# Shaping a nanobody against a DUF7609 domain-containing protein

The target is a DUF7609 domain-containing protein: MTDQLSIAMQMPDDGVQKGSRKQPSSLTSQIAALEIGECCSKIVAVDKDYLSSLSSIKKGLSDGAYSSVKGAKNRNGMAEAEFSIETSHTITANGHIYAMAIIKRLK

The starting nanobody, numbered sequentially along its chain: QVQLQESGGGLVQAGGSLRLSCAASGSTSSINYMGWYRQAPGKQRELVAVIIDGRILYADSVKGRFTISRDNAKNTVYLQMDSLRPEDTAVYYCNAADLDGSGENYWGQGTQVTVSS

Modelled complex:
């Protein structure tokens, strides 16, 4: 299938709606909320028939993460912030494939 | 540049066996993905078997009948196909990539496998 999933996972548990902080919906908002040493990610499922395109998928994730970091740095107080962006993939024990970009605040 | 050359395809009766080989030549030191896809007439290309970072994945339709292996010294991947069925009839393509680098994706020209009933 050619369907592409956007962010399907939230980092914190989502069991409380009242009296708790709502999950940021955008990668840029998640990046802007990071404390030094924290990370966030964008994860997509990869159809096994497109596994040969995994490098291109990872590059697209990296480019999007870079754009989102740039957007987050436009926020007040972030001119001095530095982030790292890494891509990876994983193959679960059941053979499901995911690609990801991981963004970590460094300062 | 990487070039891929498949061999071992042919005509076989149902229940028979074939062994496909794919030899990689050229700048192969960073290749960490090699495997086999197939395409039957009128159908989309599908994964058959792949070795990715030392892990092996099979399509459900071939598990238990097909075995992929790799000889790193020869830069060659093999597909042993046992208990062949008419629905395995397809062009089989070797595929290789460097999943961590520039992302170059290499394909062979294909080898026909035909399984008669």
């Amino acid at each position: 299938m050619t369907d592409q999933l956007s962010i399907a996972m939230q980092m914190p548990d989502d069991g409380v709606q009242k009296g708790s902080r709502k999950q940021p919906s955008s990668l840029t908002s998640q990046i802007a909320a990071l404390e030094i040493g924290e990370c966030c990610s964008k994860i997509v499922a990869v159809d096994k028939d497109y596994l040969s395109s995994l490098s291109s998928i990872k590059k697209g994730l990296s480019d999007g993460a870079y754009s989102s970091v740039k957007g987050a740095k436009n926020r007040n107080g972030m001119a001095e912030a530095e982030f790292s962006i890494e891509t990876s993939h994983t193959i679960t024990a059941n053979g499901h494939i995911y690609a990801m970009a991981i963004i970590k605040r460094l300062k | 540049q990487v070039q891929l050359q498949e061999s071992g395809g042919g005509l076989v009766q149902a229940g028979g066996s074939l062994r496909l080989s794919c030899a990689a030549s050229g700048s192969t030191s960073s290749i960490n993905y090699m495997g086999w896809y197939r395409q039957a007439p009128g159908k989309q290309r599908e994964l058959v078997a792949v070795i990715i970072d030392g892990r092996i994945l099979y399509a459900d339709s071939v598990k238990g009948r097909f075995t992929i292996s790799r000889d790193n010294a020869k830069n060659t991947v093999y597909l042993q196909m046992d208990s062949l069925r008419p629905e395995d009839t397809a062009v089989y393509y070797c595929n290789a990539a460097d999943l961590d680098g520039s992302g170059e994706n290499y394909w062979g020209q294909g080898t026909q496998v035909t399984v008669s009933s």

All structures and outcomes described here are computed predictions, and none comes from an experiment.

## The binder's CDR loops

The first variant combines Y33W in CDR1 with N95S and G103E in CDR3, and is predicted to bind more weakly than the start. Neither molecule is placed reliably on the target, so contacts cannot explain the difference. The start remains the working design.

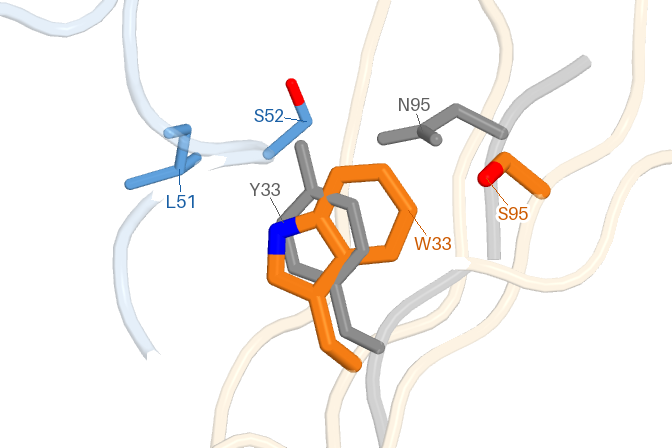
Binder mutations Y33W and N95S near target L51 and S52, with old side chains in gray, new ones in orange and target residues in blue. In every panel, a dashed line is a polar contact in that particular model; a bond that most other predictions lack is treated as absent in the text.

R55L and L57Y in CDR2, with N105R in CDR3, give a poorer predicted binder. A positive charge moves between loops, and the binding mode stays uncertain.

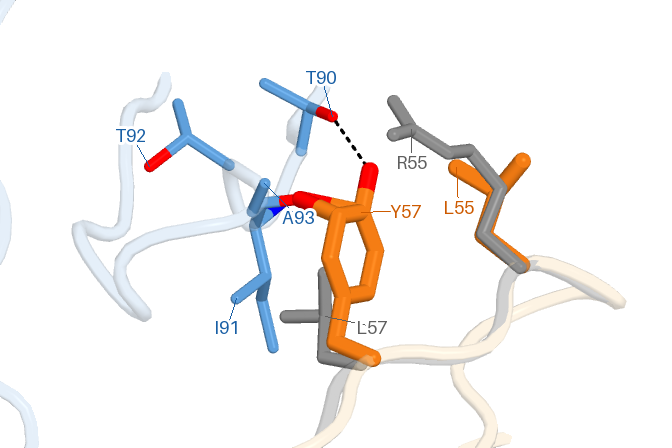
L57Y and R55L near target T90, I91, T92 and A93, with the old binder laid onto the new pose.

R55Y alone is computed to be unfavorable. Exchanging this CDR2 charge for an aromatic ring does not settle the nanobody on a site.

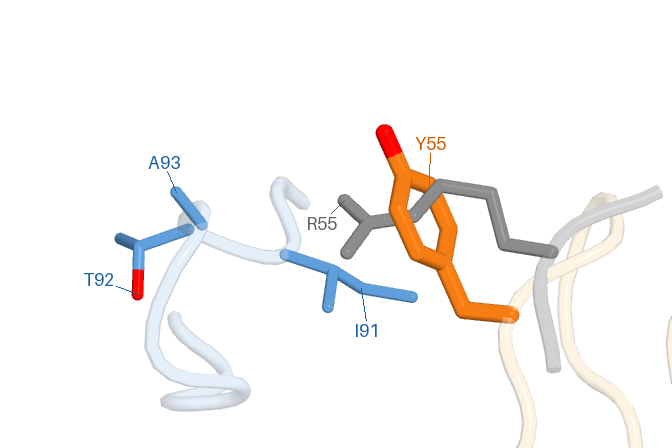
R55Y beside target I91, T92 and A93.

When R55Y is paired with G103Q, which adds a polar side chain to CDR3, the modelled interaction again gets weaker. There are still no dependable contacts to interpret.

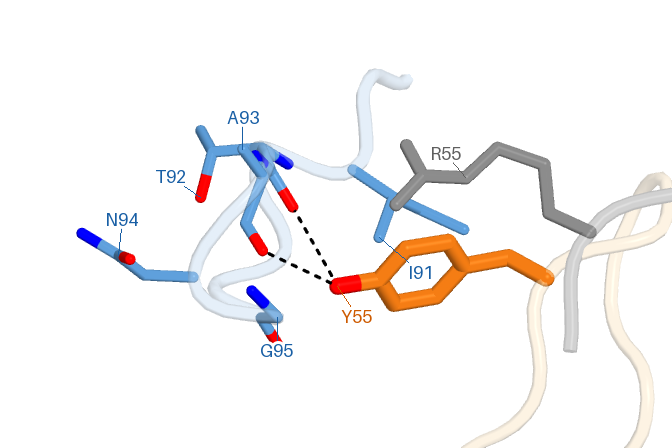
R55Y with the target segment from I91 to G95.

Y33W by itself is predicted to be deleterious. The larger CDR1 ring leaves the placement unresolved.

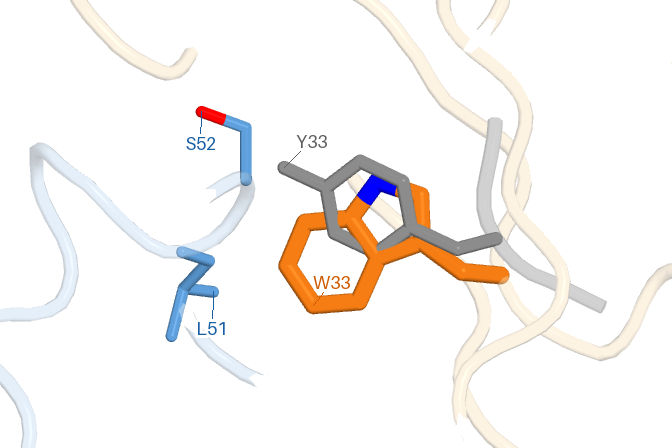
Y33W near target L51 and S52.

D53T, which removes a negative charge from CDR2, also makes a poorer predicted binder, with no trustworthy geometry to show why.

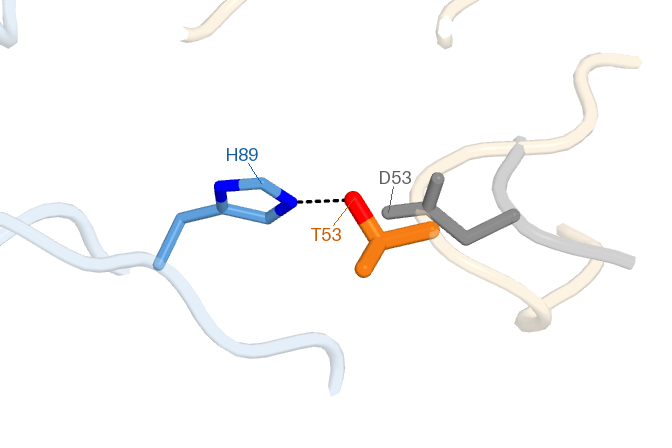
D53T beside target H89.

## The target's helix and neighboring strand

With Y33F and G103Y together, the modelled interaction gets much stronger, and this variant becomes the working design. A well-defined complex now appears. Binder F33, lacking tyrosine's hydroxyl, rests against the hydrophobic L51 in a target loop. Binder Y103 lies along S55, K58 and K59 of the target helix, hydrogen bonds to T87 in a target strand, and bonds through its backbone to S55. Lysine's long carbon chain offers a ring packing surface that glycine cannot use, though neither mutation can take sole credit.

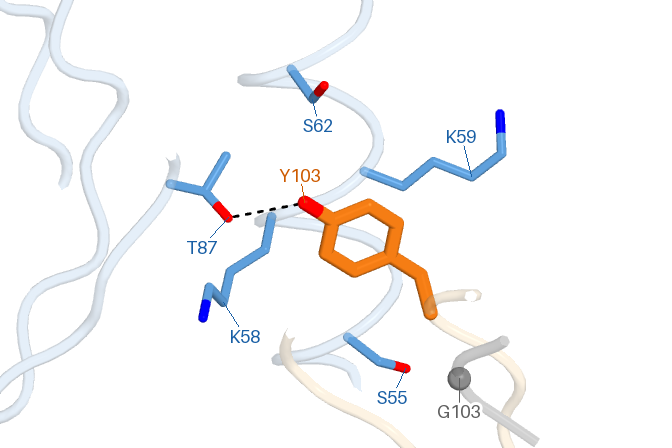
G103Y among target S55, K58, K59, S62 and T87.

The combination I52S, A97L and L99N is predicted to be strongly deleterious, and the defined complex is lost. In the working design, binder I52 contacts target L51 and I91, while binder L99 sits against target L54, S55 and H89 and makes a backbone hydrogen bond to K58. Polar replacements probably give up this hydrophobic packing. Leucine may also fit poorly where binder A97 only grazes target S55.

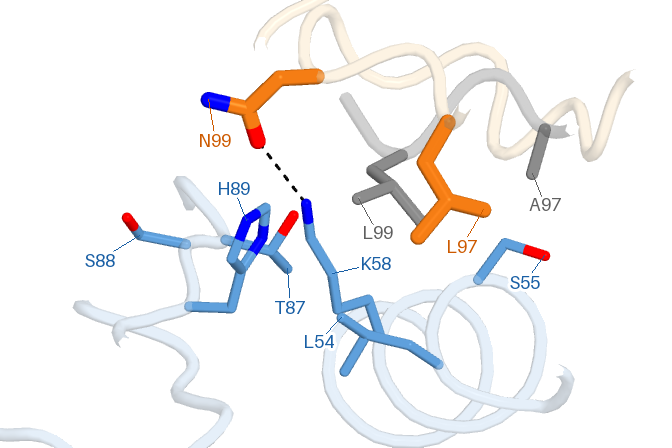
L99N and A97L with target L54, S55, K58 and H89.

A variant carrying R55Y, A97Q and Y103Q is predicted to bind more tightly and is carried forward. Binder Q97 reaches much farther than alanine, hydrogen bonding to the backbone of target L51, S52, L54 and S55 and to the S55 side chain. An amide both donates and accepts hydrogen bonds, which suits exposed backbone where a loop enters a helix.

Binder Q103 keeps most of the tyrosine's contacts. Binder Y55 gives up arginine's hydrogen bond to the target I91 backbone but lies against I91 and G95, while binder L57 shifts from target I91 to K48. Q97 is a plausible source of the gain, although it is not tested alone.

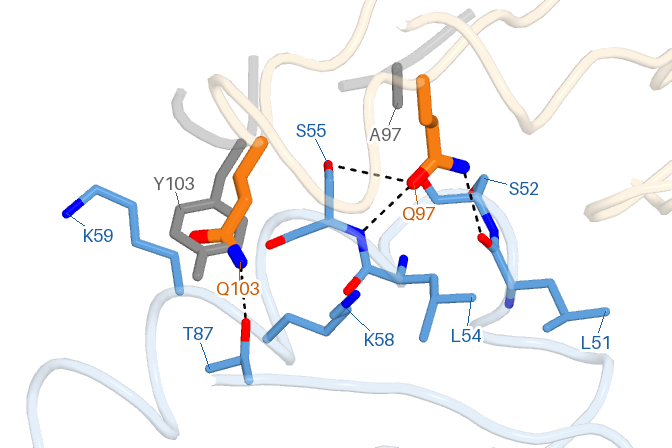
Y103Q and A97Q with target L51, S52, S55, K58, K59 and T87.

## Around target L51 and H89

D53G, L57F and Q97L together yield a far poorer predicted binder, with no reliable placement. Leucine cannot reproduce the side-chain hydrogen bonds of binder Q97, and glycine removes the carboxylate that links binder D53 to target H89. Either loss could matter, as could the bulkier ring at binder position 57, next to target K48.

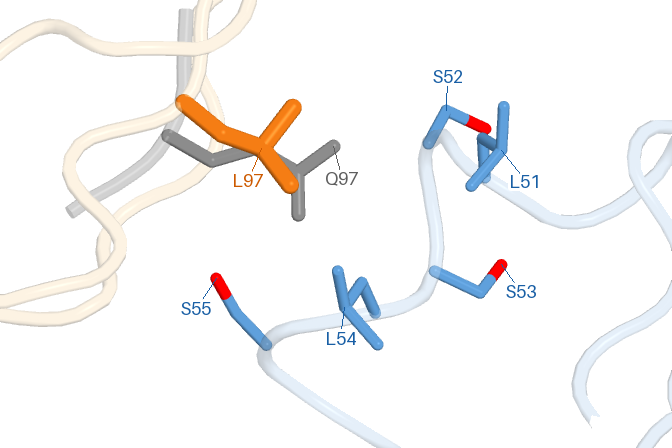
Q97L beside the target stretch from L51 to S55.

The reversion F33Y is predicted to be neutral, so the working design keeps F33. Tyrosine still covers target L51 and adds a hydrogen bond to its backbone, but packing is lost between binder I52 and target L51 and between binder Q97 and target S52. These changes may cancel. In this background, either ring serves.

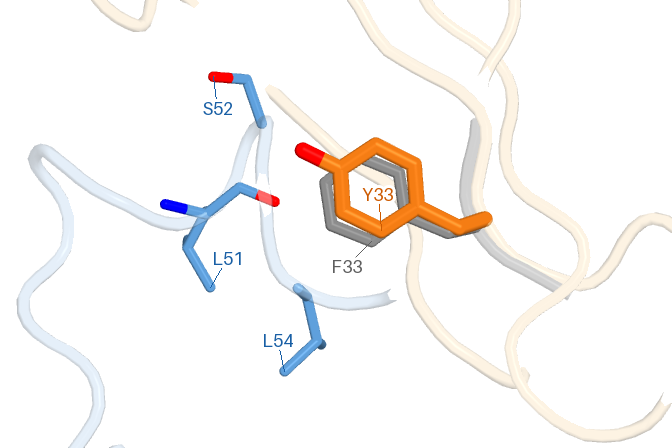
F33Y with target L51, S52 and L54.

When F33Y comes with D53G and Y58G, the modelled interaction gets much weaker and the pose becomes uncertain. Since F33Y alone is neutral, suspicion falls on the glycines. One removes binder D53's bond to target H89. The other replaces binder Y58, which only brushes target K48 but may help support CDR2.

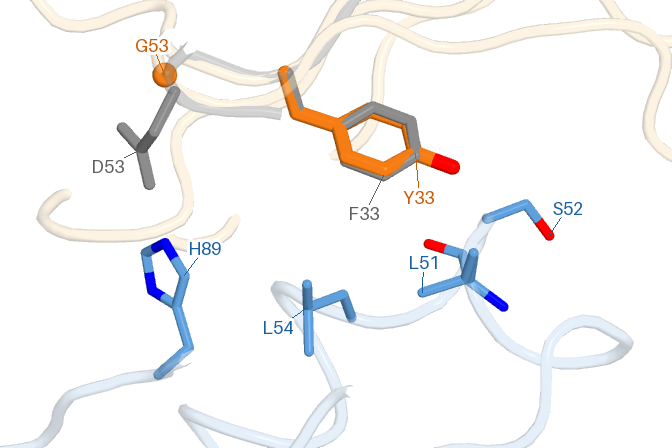
F33Y and D53G near target L51, S52, L54 and H89, with the variant laid onto the earlier design's pose.

## CDR3 along target S52 to K59

The set I31L, Q103L and N105S is computed to be favorable and enters the working design. Binder L103 loses the hydrogen bond to target T87 but keeps its backbone bond to S55 and its packing against K58 and K59, whose carbon chains should suit leucine. Binder S105 gives up asparagine's bond to the target S52 backbone, and position 31 in CDR1 makes no persistent contact before or after. The contacts do not explain the gain, but they suggest that the lost bonds are dispensable.

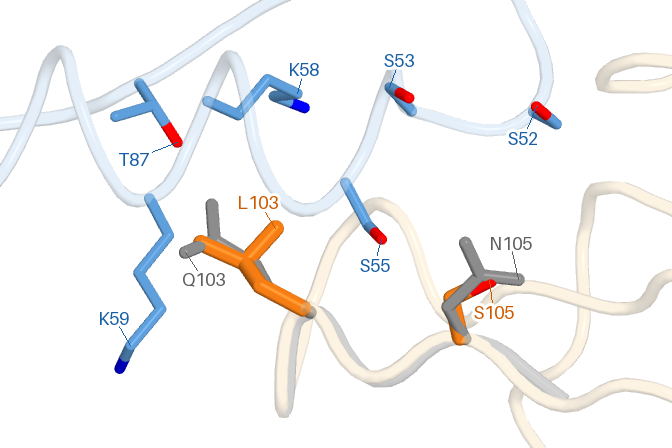
Q103L and N105S with target S52, S55, K58, K59 and T87.

With F33Y, Y55G and L103G, the nanobody is predicted to bind more weakly. Binder G55 no longer reaches target I91, and G103 retains the backbone bond to target S55 without covering the lysines. Binder I52 also leaves target L51. New hydrogen bonds from binder Y33, E104 and S105, and a contact between binder L57 and target I97, apparently fail to make up for the lost packing.

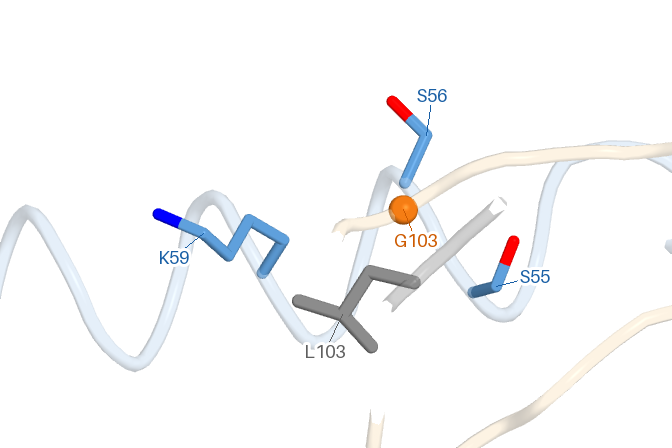
L103G near target S55, S56 and K59, with the old binder laid onto the new pose.

The single mutation N95Q is predicted to be beneficial and is kept. At the base of CDR3, asparagine scarcely reaches target S52. Glutamine, longer by one methylene, rests against that serine and hydrogen bonds to its backbone. Here the gain belongs to one mutation, and the likely reason is reach, since the amide chemistry is unchanged.

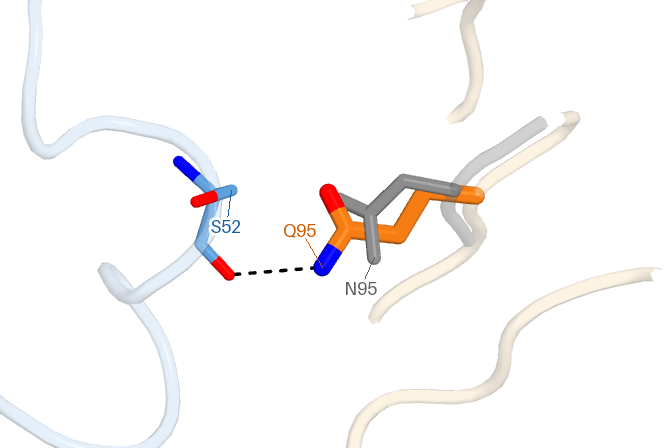
N95Q beside target S52.

D53Y, Q97K and D98K are together computed to be highly unfavorable, leaving no dependable pose. Binder D53 normally bonds to target H89, and Q97 to target L51, S52 and S55, whereas D98 is peripheral. Lysine cannot accept hydrogen bonds as glutamine does. The added positive charge may also be unwelcome near target K58 and K59.

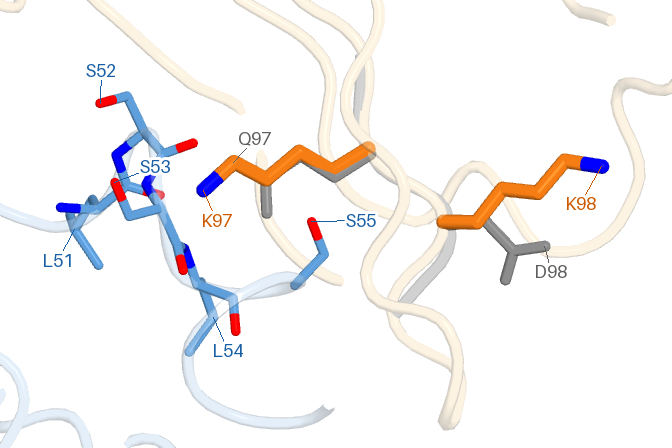
Q97K and D98K near target L51 to S55, with the variant laid onto the earlier design's pose.

The variant with Y58D, L103N and S105T is predicted to bind far more weakly, although it retains a defined pose. Binder N103 contacts target S55 instead of the lysines. Binder T105 gains a hydrogen bond to target S55 while Q97 loses its bond to that side chain, and framework L47 parts from target L51. Binder D58 makes a backbone bond to target K48, but binder K63 now sits near that like charge. Lost packing and repulsion plausibly outweigh the new bonds.

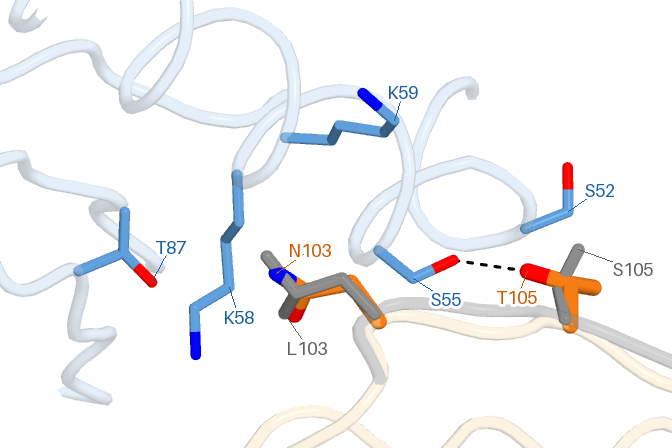
L103N and S105T with target S52, S55, K58, K59 and T87.

Y55F, D98L and L99M produce a much poorer predicted binder that cannot be placed with confidence. Phenylalanine keeps the ring that meets target I91, and binder D98 has little target contact, though it may shape CDR3. Flexible methionine may fit target L54, S55 and H89 less well than branched leucine. The contacts do not single out a cause.

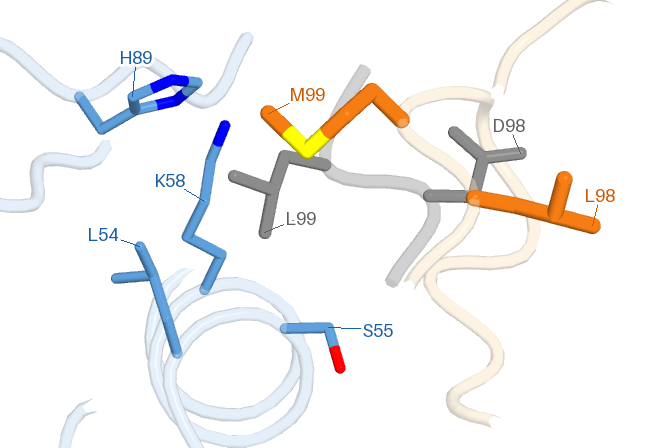
L99M and D98L near target L54, S55, K58 and H89, with the variant laid onto the earlier design's pose.

## The interface as a whole

The best design carries I31L, Y33F, R55Y, N95Q, A97Q, G103L and N105S, and is a far better predicted binder than the start, with a confidently modelled interface.

Its sequence: QVQLQESGGGLVQAGGSLRLSCAASGSTSSLNFMGWYRQAPGKQRELVAVIIDGYILYADSVKGRFTISRDNAKNTVYLQMDSLRPEDTAVYYCQAQDLDGSLESYWGQGTQVTVSS

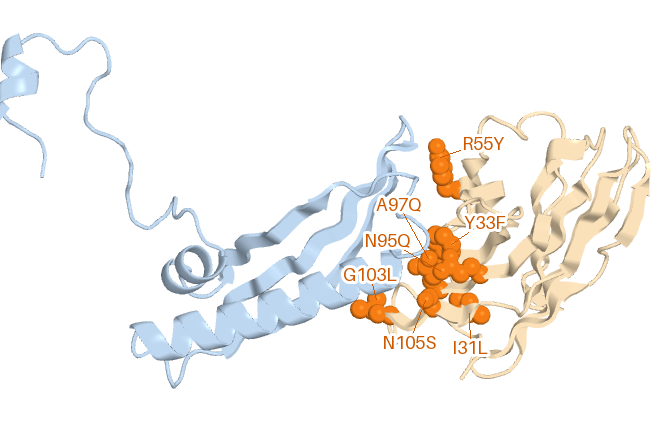
The final complex, with the target in pale blue, the binder in pale orange and side chains that differ from the start as orange spheres.

The predictions favor hydrophobic cover for target L51 and I91. On the binder, that means phenylalanine or tyrosine at 33, along with L47, I52 and Y55. For the target backbone around S52 and S55, they favor long, neutral amides at binder positions 95 and 97. Framework Y37 and W107 also enclose target S52, with Y37 bonding to its backbone.

Along the target helix, the favored binder keeps L99 against L54, S55 and nearby H89, and D100 in a salt bridge with K58. Position 103 needs a side chain able to lie across target K58 and K59: tyrosine, glutamine and leucine all do so, with leucine in the best design. Binder D53 supplies a hydrogen bond to target H89.

The predictions disfavor glycines in CDR2, replacing D53 or L99, leucine or lysine at 97, and glycine or asparagine at 103, although most of these warnings rest on combined mutations. Against this target, extra hydrogen bonds appear most useful when the surrounding packing is preserved.